# Tuning a nanobody against DevR, side chain by side chain

The target is the transcriptional regulatory protein DevR (DosR): MKVLLVEDDQFHASWMEEMLADALPEVSEIFHAQNGAEAEREARLLSIQAVVMDLRMATRNGIEAARTLWQERPETRILFWSNYADEAYLRGITAIVPEDSAYGYVLKTAPRDRLKLALRAVLIEGQIMVDREIHRLQRRQATPWATLDDSEFAVLLDLAIGLQDKRIAERRGMSLRTVQNRLLALYDKLGVDAEETEPLNKRVRALNRALVTRILNIEALEAAQRDFDQWSATRR

The starting binder is a nanobody (VHH): QLQLVESGGGLVQAGGSMRLSCAASRNDDDALYGWHRQAPGKQRELVAKIGRRITNYADSVKGRFTISRDNTKNTVYLQMNSLKVEDTAVYYCAAFIGDDSQYYWGQGTQVTVSS

Here is the predicted structure of the unmutated complex.
Amino acid sequence: MKVLLVEDDQFHASWMEEMLADALPEVSEIFHAQNGAEAEREARLLSIQAVVMDLRMATRNGIEAARTLWQERPETRILFWSNYADEAYLRGITAIVPEDSAYGYVLKTAPRDRLKLALRAVLIEGQIMVDREIHRLQRRQATPWATLDDSEFAVLLDLAIGLQDKRIAERRGMSLRTVQNRLLALYDKLGVDAEETEPLNKRVRALNRALVTRILNIEALEAAQRDFDQWSATRR
Amino acid sequence: QLQLVESGGGLVQAGGSMRLSCAASRNDDDALYGWHRQAPGKQRELVAKIGRRITNYADSVKGRFTISRDNTKNTVYLQMNSLKVEDTAVYYCAAFIGDDSQYYWGQGTQVTVSS
């Protein structure tokens, strides 16, 4: 089996290469890409079916690379390997993963024995595996009134890339009133107090809170911008 | 925490040899070790790296330097042969342990190559 390792840090890459060799005797070759663009080219050239992907990279984030890999080869198995358990990352992955595809999401700080088990479960056995810490993050946000639903999150993404309410309504197939109701709900859930008469811009405060709480991150914003650019291009 | 202590630096004539040692405070067979160096006014650069299976060298030292490790002593070595004045730098031992997700650094040891 061929594995593509996508990692821009030389020592993280060497660490994972040794973990792959140790955990998976089925692996015959490990190819290394330092960014998402290299990963897309190498996967296409070599018809890669198994990928270990860093989510945060300097030039092209792991969500964007994974989207392209899965669009071209939906059966590709991807283990995401990240320093952070961000809700934004998990939402990004679940939004793009094909129905029949396997993925994993494991922290770089996960114990190495757990990492080895996840590598096998995802890349060899085709299972979905999410690190316990990522699962616990989801459970800590279990109060329904405090967690954004998918509609509210979609509106938040469009707000964050700069769309006005009318453009959000057009893009998401919603009425303007529905968009405005979603904005009020997400302001409330993000703790942007609507009852105070402050001169602050609620949209800017909502974005700041989403970034601070890791509901959004830079990688999610880049993916949202790409999705919007593609949507815009198909309209014109 | 992992502590790294370098030894073996000093003054040597060009063309000579020197062996640096890096003692690690705990055993981790999966740790990646490296030697870095920083010449005056320059950025720190990787010289050599060693894991369980992987050994890599900077082009400037290939064929002259050899990195090795002794897991029974938790020690990493850098054998430096055919030394040049350009090799004059502070040499730092580094370790990377993936599930700590951080680098560990020694205090450094001075190597001075005289012409």

The site spans a target helix from Q10 to D22, plus helical R112 and loop residues D9, N83 and K108 to P111. Numbering is sequential along each chain and follows no antibody scheme.

Every structure and effect on binding here comes from computation, not from an experiment. Each candidate makes substitutions in the template, the best binder so far, and is compared with it.

## 1. What do L32F and S101Q do together?

In CDR1, L32 rests against target F11, S14 and W15, while S101 in CDR3 hydrogen-bonds to target N83. The pair is expected to hurt.

F32 trades target F11 for E18, and Q101 leaves N83 for K108 and T109. Either lost contact could be responsible.

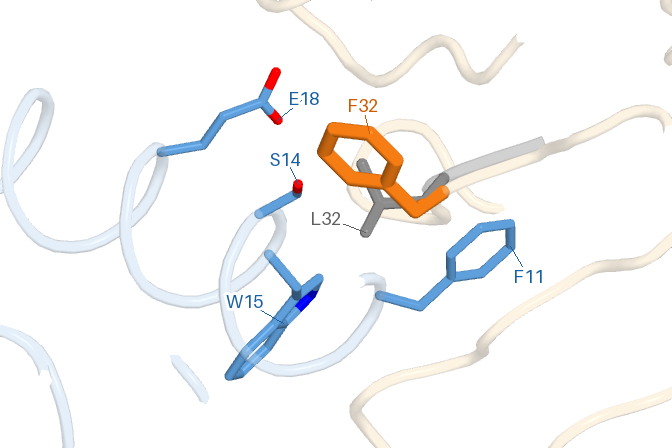
L32F beside target F11, S14, W15 and E18, with the old side chain gray, the new one orange and target residues blue. Each close-up shows one of several predicted models, with close polar atoms joined by dashes; the text counts only contacts that most of the models share.

## 2. How does L32I fare?

This candidate changes only the leucine lying against target F11, S14 and W15. It is predicted to be beneficial and becomes the template.

I32 keeps all three partners, while binder S101 gains contact with target K108 and Y103 settles against target D9. Isoleucine branches closer to the backbone, which may fit the helix better while staying hydrophobic.

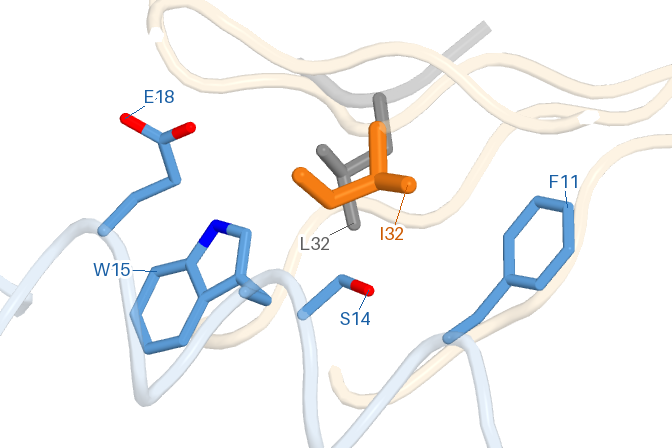
L32I with target F11, S14, W15 and E18.

## 3. What happens with R52H and R53H?

Both CDR2 arginines form salt bridges with target D22 and backbone hydrogen bonds to E18. R53 also pairs with E18's charge and touches A21. Replacing both is predicted to be strongly deleterious.

The backbone bonds survive, but the salt bridges vanish. Histidine is shorter and mostly uncharged, so it probably serves this acidic patch poorly.

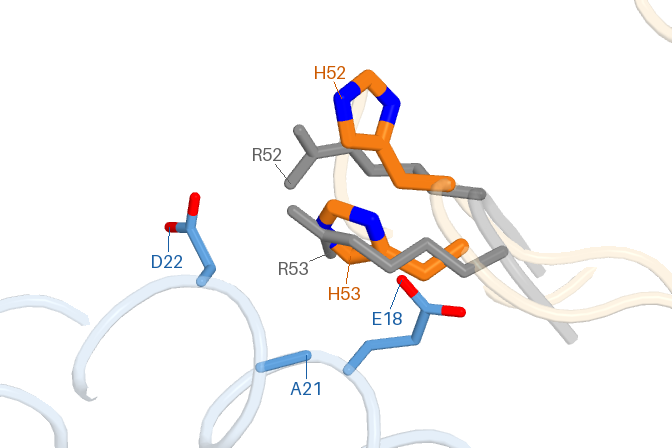
R52H and R53H near target E18, A21 and D22.

## 4. What about R53K with F96L?

R53 contacts target E18, A21 and D22, and F96 in CDR3 sits against target F11, H12 and W15. The predicted effect is neutral, so the template stays.

K53 retains only the backbone bond to E18. L96 loses W15, while binder S101 gains a hydrogen bond to H12. The substitutions may offset each other, or both may matter little.

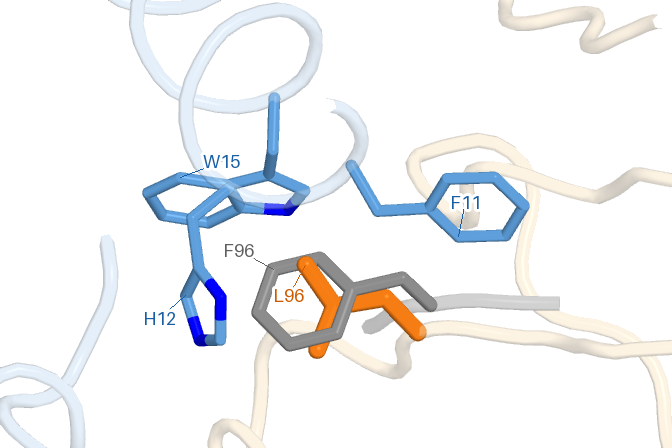
F96L against target F11, H12 and W15.

## 5. Where do D99F and S101Q lead?

D99 in CDR3 touches target P111 and holds R112 through a salt bridge and a hydrogen bond. S101 contacts target N83 and K108. This combination is expected to hurt.

F99 only grazes target T109, Q101 again gives up N83, and binder D28 loses its own bridge to R112. Weaker charge pairing around that arginine is a plausible cause, though Q101 may contribute.

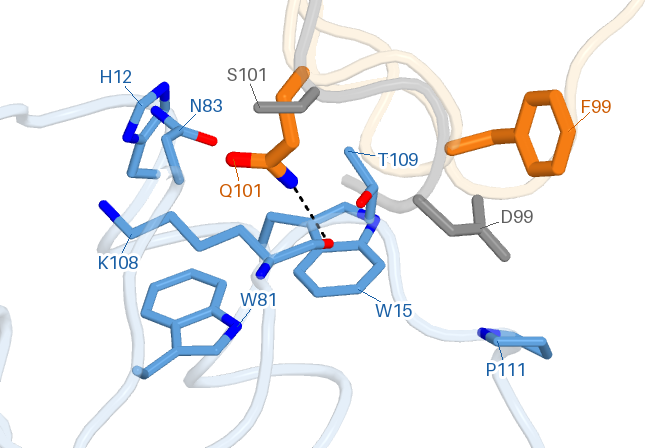
D99F and S101Q amid target residues including N83, K108, T109 and P111.

## 6. How do F96L and Y103H compare?

F96 lies against target F11, H12 and W15. Y103, also in CDR3, touches F11 and hydrogen-bonds to target D9. Together the substitutions are expected to help, and both enter the template.

The smaller side chains keep those partners, and binder S101 gains a hydrogen bond to H12, although a few contacts elsewhere lapse. Less bulk may let CDR3 settle better, but neither substitution is tested alone.

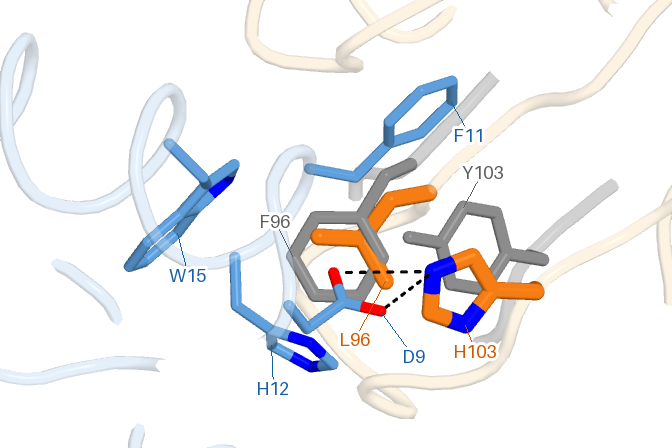
F96L and Y103H with target D9, F11, H12 and W15.

## 7. What follows from G51D and S101H?

G51 in CDR2 just brushes target E18, while S101 hydrogen-bonds to target H12 and N83 and touches K108. The candidate is predicted to be severely deleterious.

It yields no reliable binding arrangement, so there are no new contacts to interpret. Aspartate might crowd or repel E18, and the histidine's role is unknown.

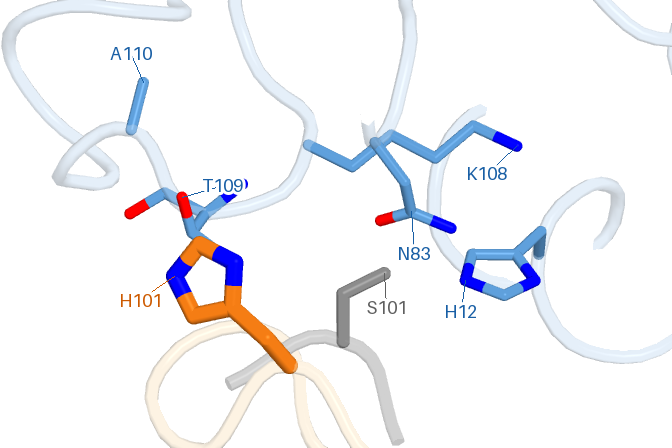
S101H, laid onto the earlier design's pose, near target H12, N83 and K108 to A110.

## 8. What do I32M and G51H bring?

I32 sits on target F11, S14 and W15, and G51 lies at the edge of target E18. These substitutions are expected to hurt badly.

Again the binder cannot be placed with confidence. Both this candidate and the last replace G51, which suggests little room there, though methionine could also be at fault.

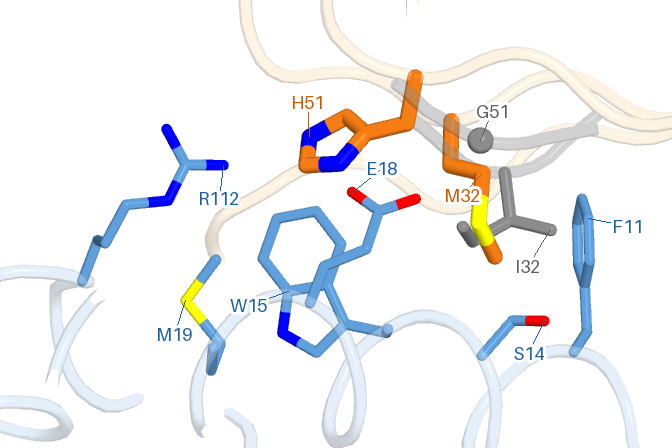
I32M and G51H near target residues including F11, S14, W15 and E18.

## 9. How does D99N pair with S101Y?

In this template's model, D99 only skims target T109, and S101 contacts target H12, N83 and K108. The pairing is predicted to be deleterious.

N99 bonds to the target backbone at T109 and A110. Y101 reaches target Y84 but loses the hydrogen bonds to H12 and N83, and binder L96 slips off W15. The new bonds apparently do not repay the losses.

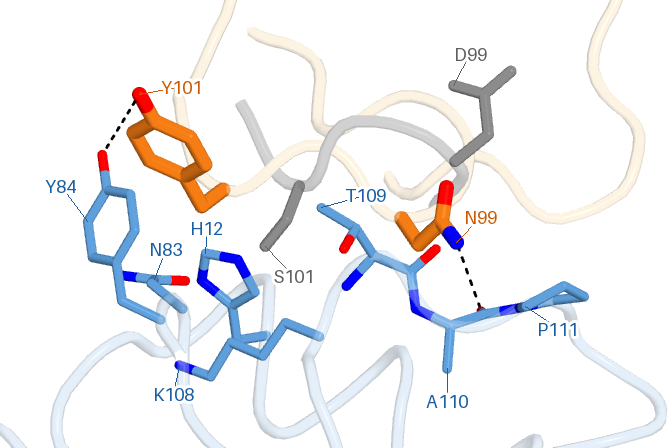
D99N and S101Y with target residues including H12, N83, Y84, T109 and A110.

## 10. What does R52Y do alone?

R52 makes a salt bridge with target D22 and a backbone hydrogen bond to E18. Tyrosine here is expected to hurt greatly.

Y52 preserves the backbone bond but loses the bridge. As a lone substitution, it points to the positive charge at 52 as important, in line with the earlier histidine pair.

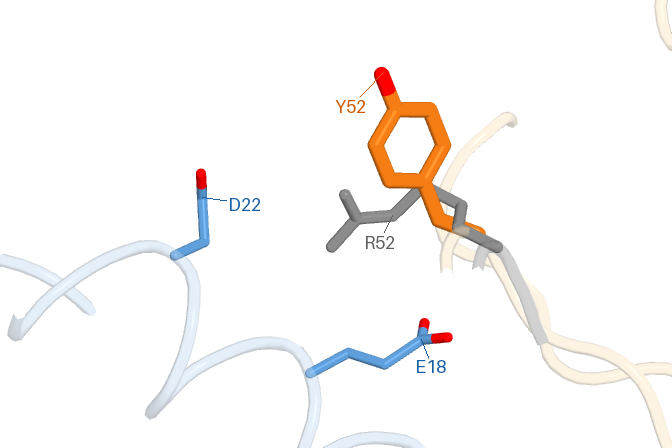
R52Y beside target E18 and D22.

## 11. What comes of I32W and G98F?

I32 contacts target F11, S14 and W15, while G98 in CDR3 lightly touches target W15, K108 and T109. The predicted result is strongly deleterious.

No dependable model of the complex emerges. Two large rings near W15 may overfill the space, but their effects cannot be separated.

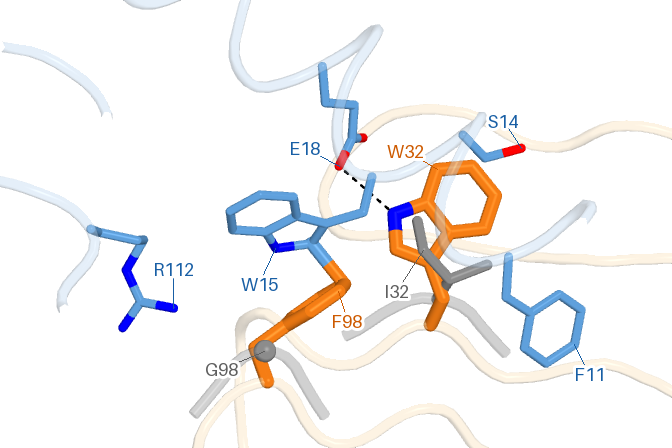
I32W and G98F with target F11, S14, W15, E18 and R112.

## 12. How do R53V and S101Y fare?

R53 hydrogen-bonds with target E18 and forms a salt bridge with D22. S101 meets target H12, N83 and K108. Changing both is expected to hurt.

V53 loses the bridge. Y101 lies against target H12, W15, W81 and K108 without serine's hydrogen bonds, and binder L96 loses W15. The added packing probably fails to replace the polar contacts.

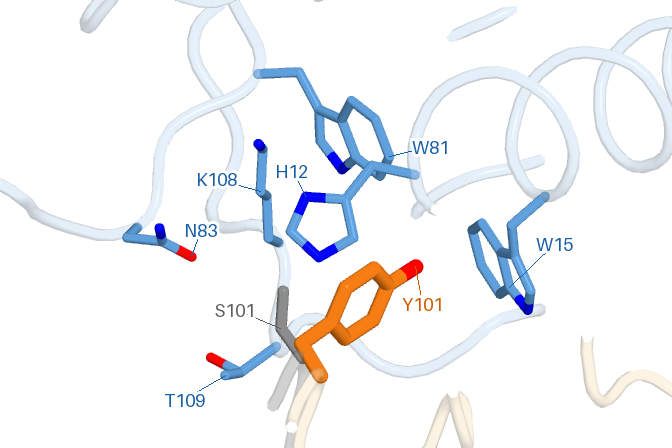
S101Y among target H12, W15, W81, N83, K108 and T109.

## 13. What is the effect of G51R?

G51 makes only glancing contact with target E18. Arginine in its place is predicted to be highly deleterious.

The binder's placement becomes uncertain, despite a charge that should complement E18. Candidates with aspartate, histidine and arginine here all behave alike, suggesting a need for glycine's small size or backbone freedom.

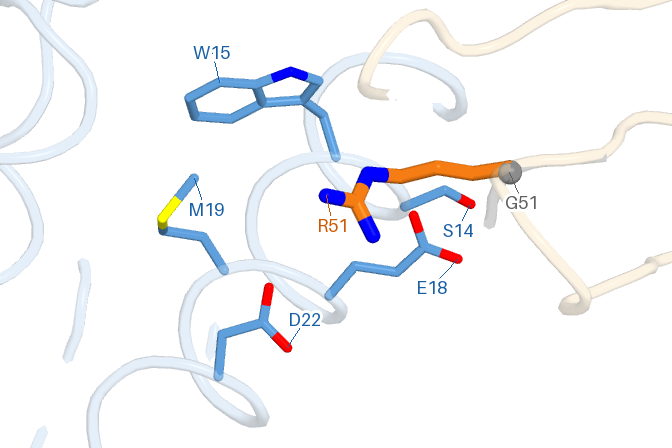
G51R, laid onto the earlier design's pose, near target S14, W15, E18, M19 and D22.

## 14. What changes with D100E and S101N?

D100 in CDR3 grazes target T109, while S101 hydrogen-bonds to target H12 and N83 and touches K108. The pair is predicted to be beneficial, and both substitutions join the template.

E100 and N101 keep the same contacts. The gains appear elsewhere, with binder D30 meeting target M19 and binder D99 meeting W15 and P111. A subtle loop adjustment is possible, but the contacts do not reveal which substitution matters.

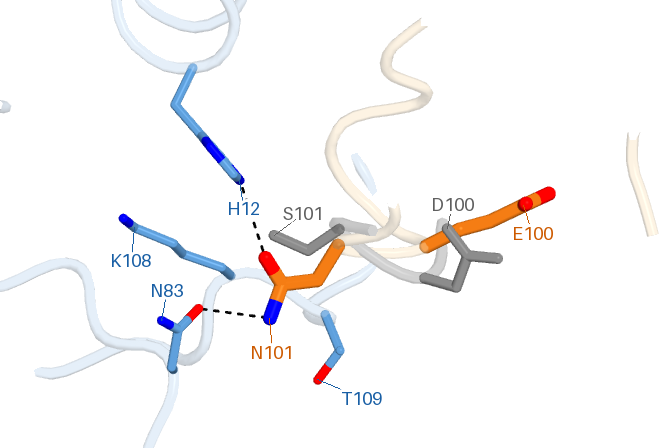
D100E and S101N with target H12, N83, K108 and T109.

## 15. What difference does D28N make?

D28 in CDR1 forms a salt bridge with target R112. The substitution is expected to hurt.

N28 has no stable target partner, and the contacts just gained by binder D30 and D99 disappear. Asparagine has nearly the shape of aspartate, so the missing charge is the likely cause.

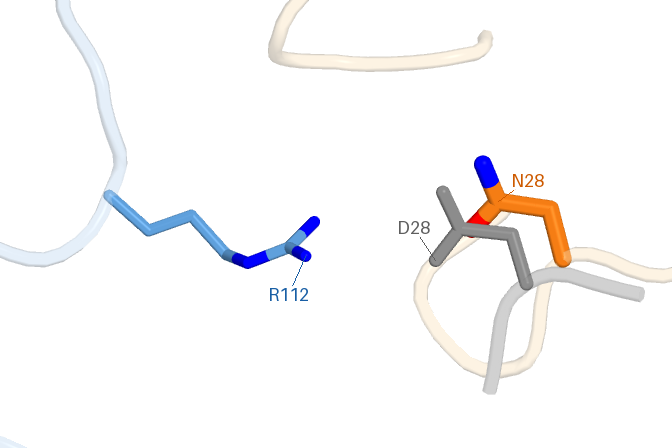
D28N beside target R112.

## 16. How do D99I and N101R play out?

D99 touches target W15 and P111 and forms a salt bridge and hydrogen bond with R112. N101 contacts target H12, N83 and K108. This candidate is predicted to be strongly deleterious.

I99 merely brushes target T109. R101 leaves N83, contacting H12, W15 and the backbone at K108 and A110. Binder D28 loses its bridge to R112, and D30 stops packing there. Removing an acid while adding a base probably disrupts the cluster around that arginine.

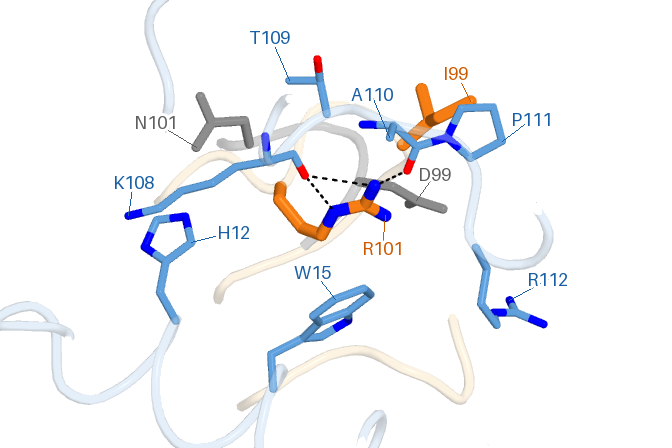
D99I and N101R near target H12, W15 and K108 to R112.

## What does DevR want from a binder?

The best design is candidate 14, which carries L32I, F96L, D100E, S101N and Y103H and is predicted to be far better than the start.

Its sequence is: QLQLVESGGGLVQAGGSMRLSCAASRNDDDAIYGWHRQAPGKQRELVAKIGRRITNYADSVKGRFTISRDNTKNTVYLQMNSLKVEDTAVYYCAALIGDENQHYWGQGTQVTVSS

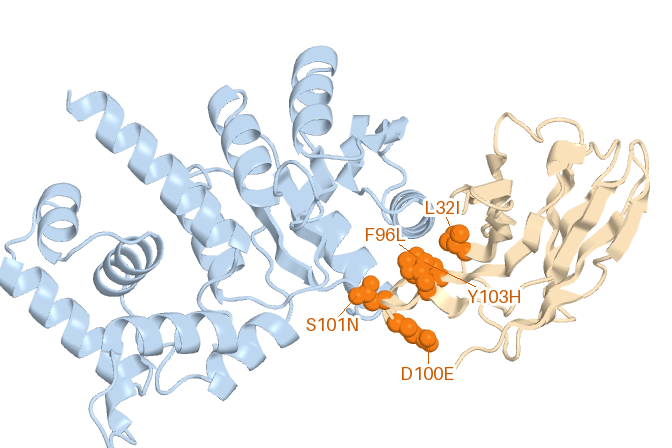
The final complex, with the target pale blue, the binder pale orange and side chains that differ from the start as orange spheres.

The predictions favor moderately sized side chains against target F11, H12 and W15. Binder I32 and L96 supply hydrophobic packing, while H103 touches F11 and hydrogen-bonds to target D9. Binder H36, L46, K49 and A94 also surround F11, and I54 lies along the helix, though these five go untested.

They also favor complementary charges on two patches: acidic binder D28, D30 and D99 around target R112, and basic R52 and R53 facing target E18 and D22. Single substitutions support D28 and R52, while the case for R53 is less certain. At binder position 101, the preference appears to be a small polar residue, asparagine or serine, that can bond to both target H12 and N83.

The predictions argue against replacing binder G51 or removing the charge at 28 or 52. Aromatic rings at 32 or 98, uncharged residues at 99 and larger side chains at 101 also look unfavorable, although that evidence comes only from paired substitutions.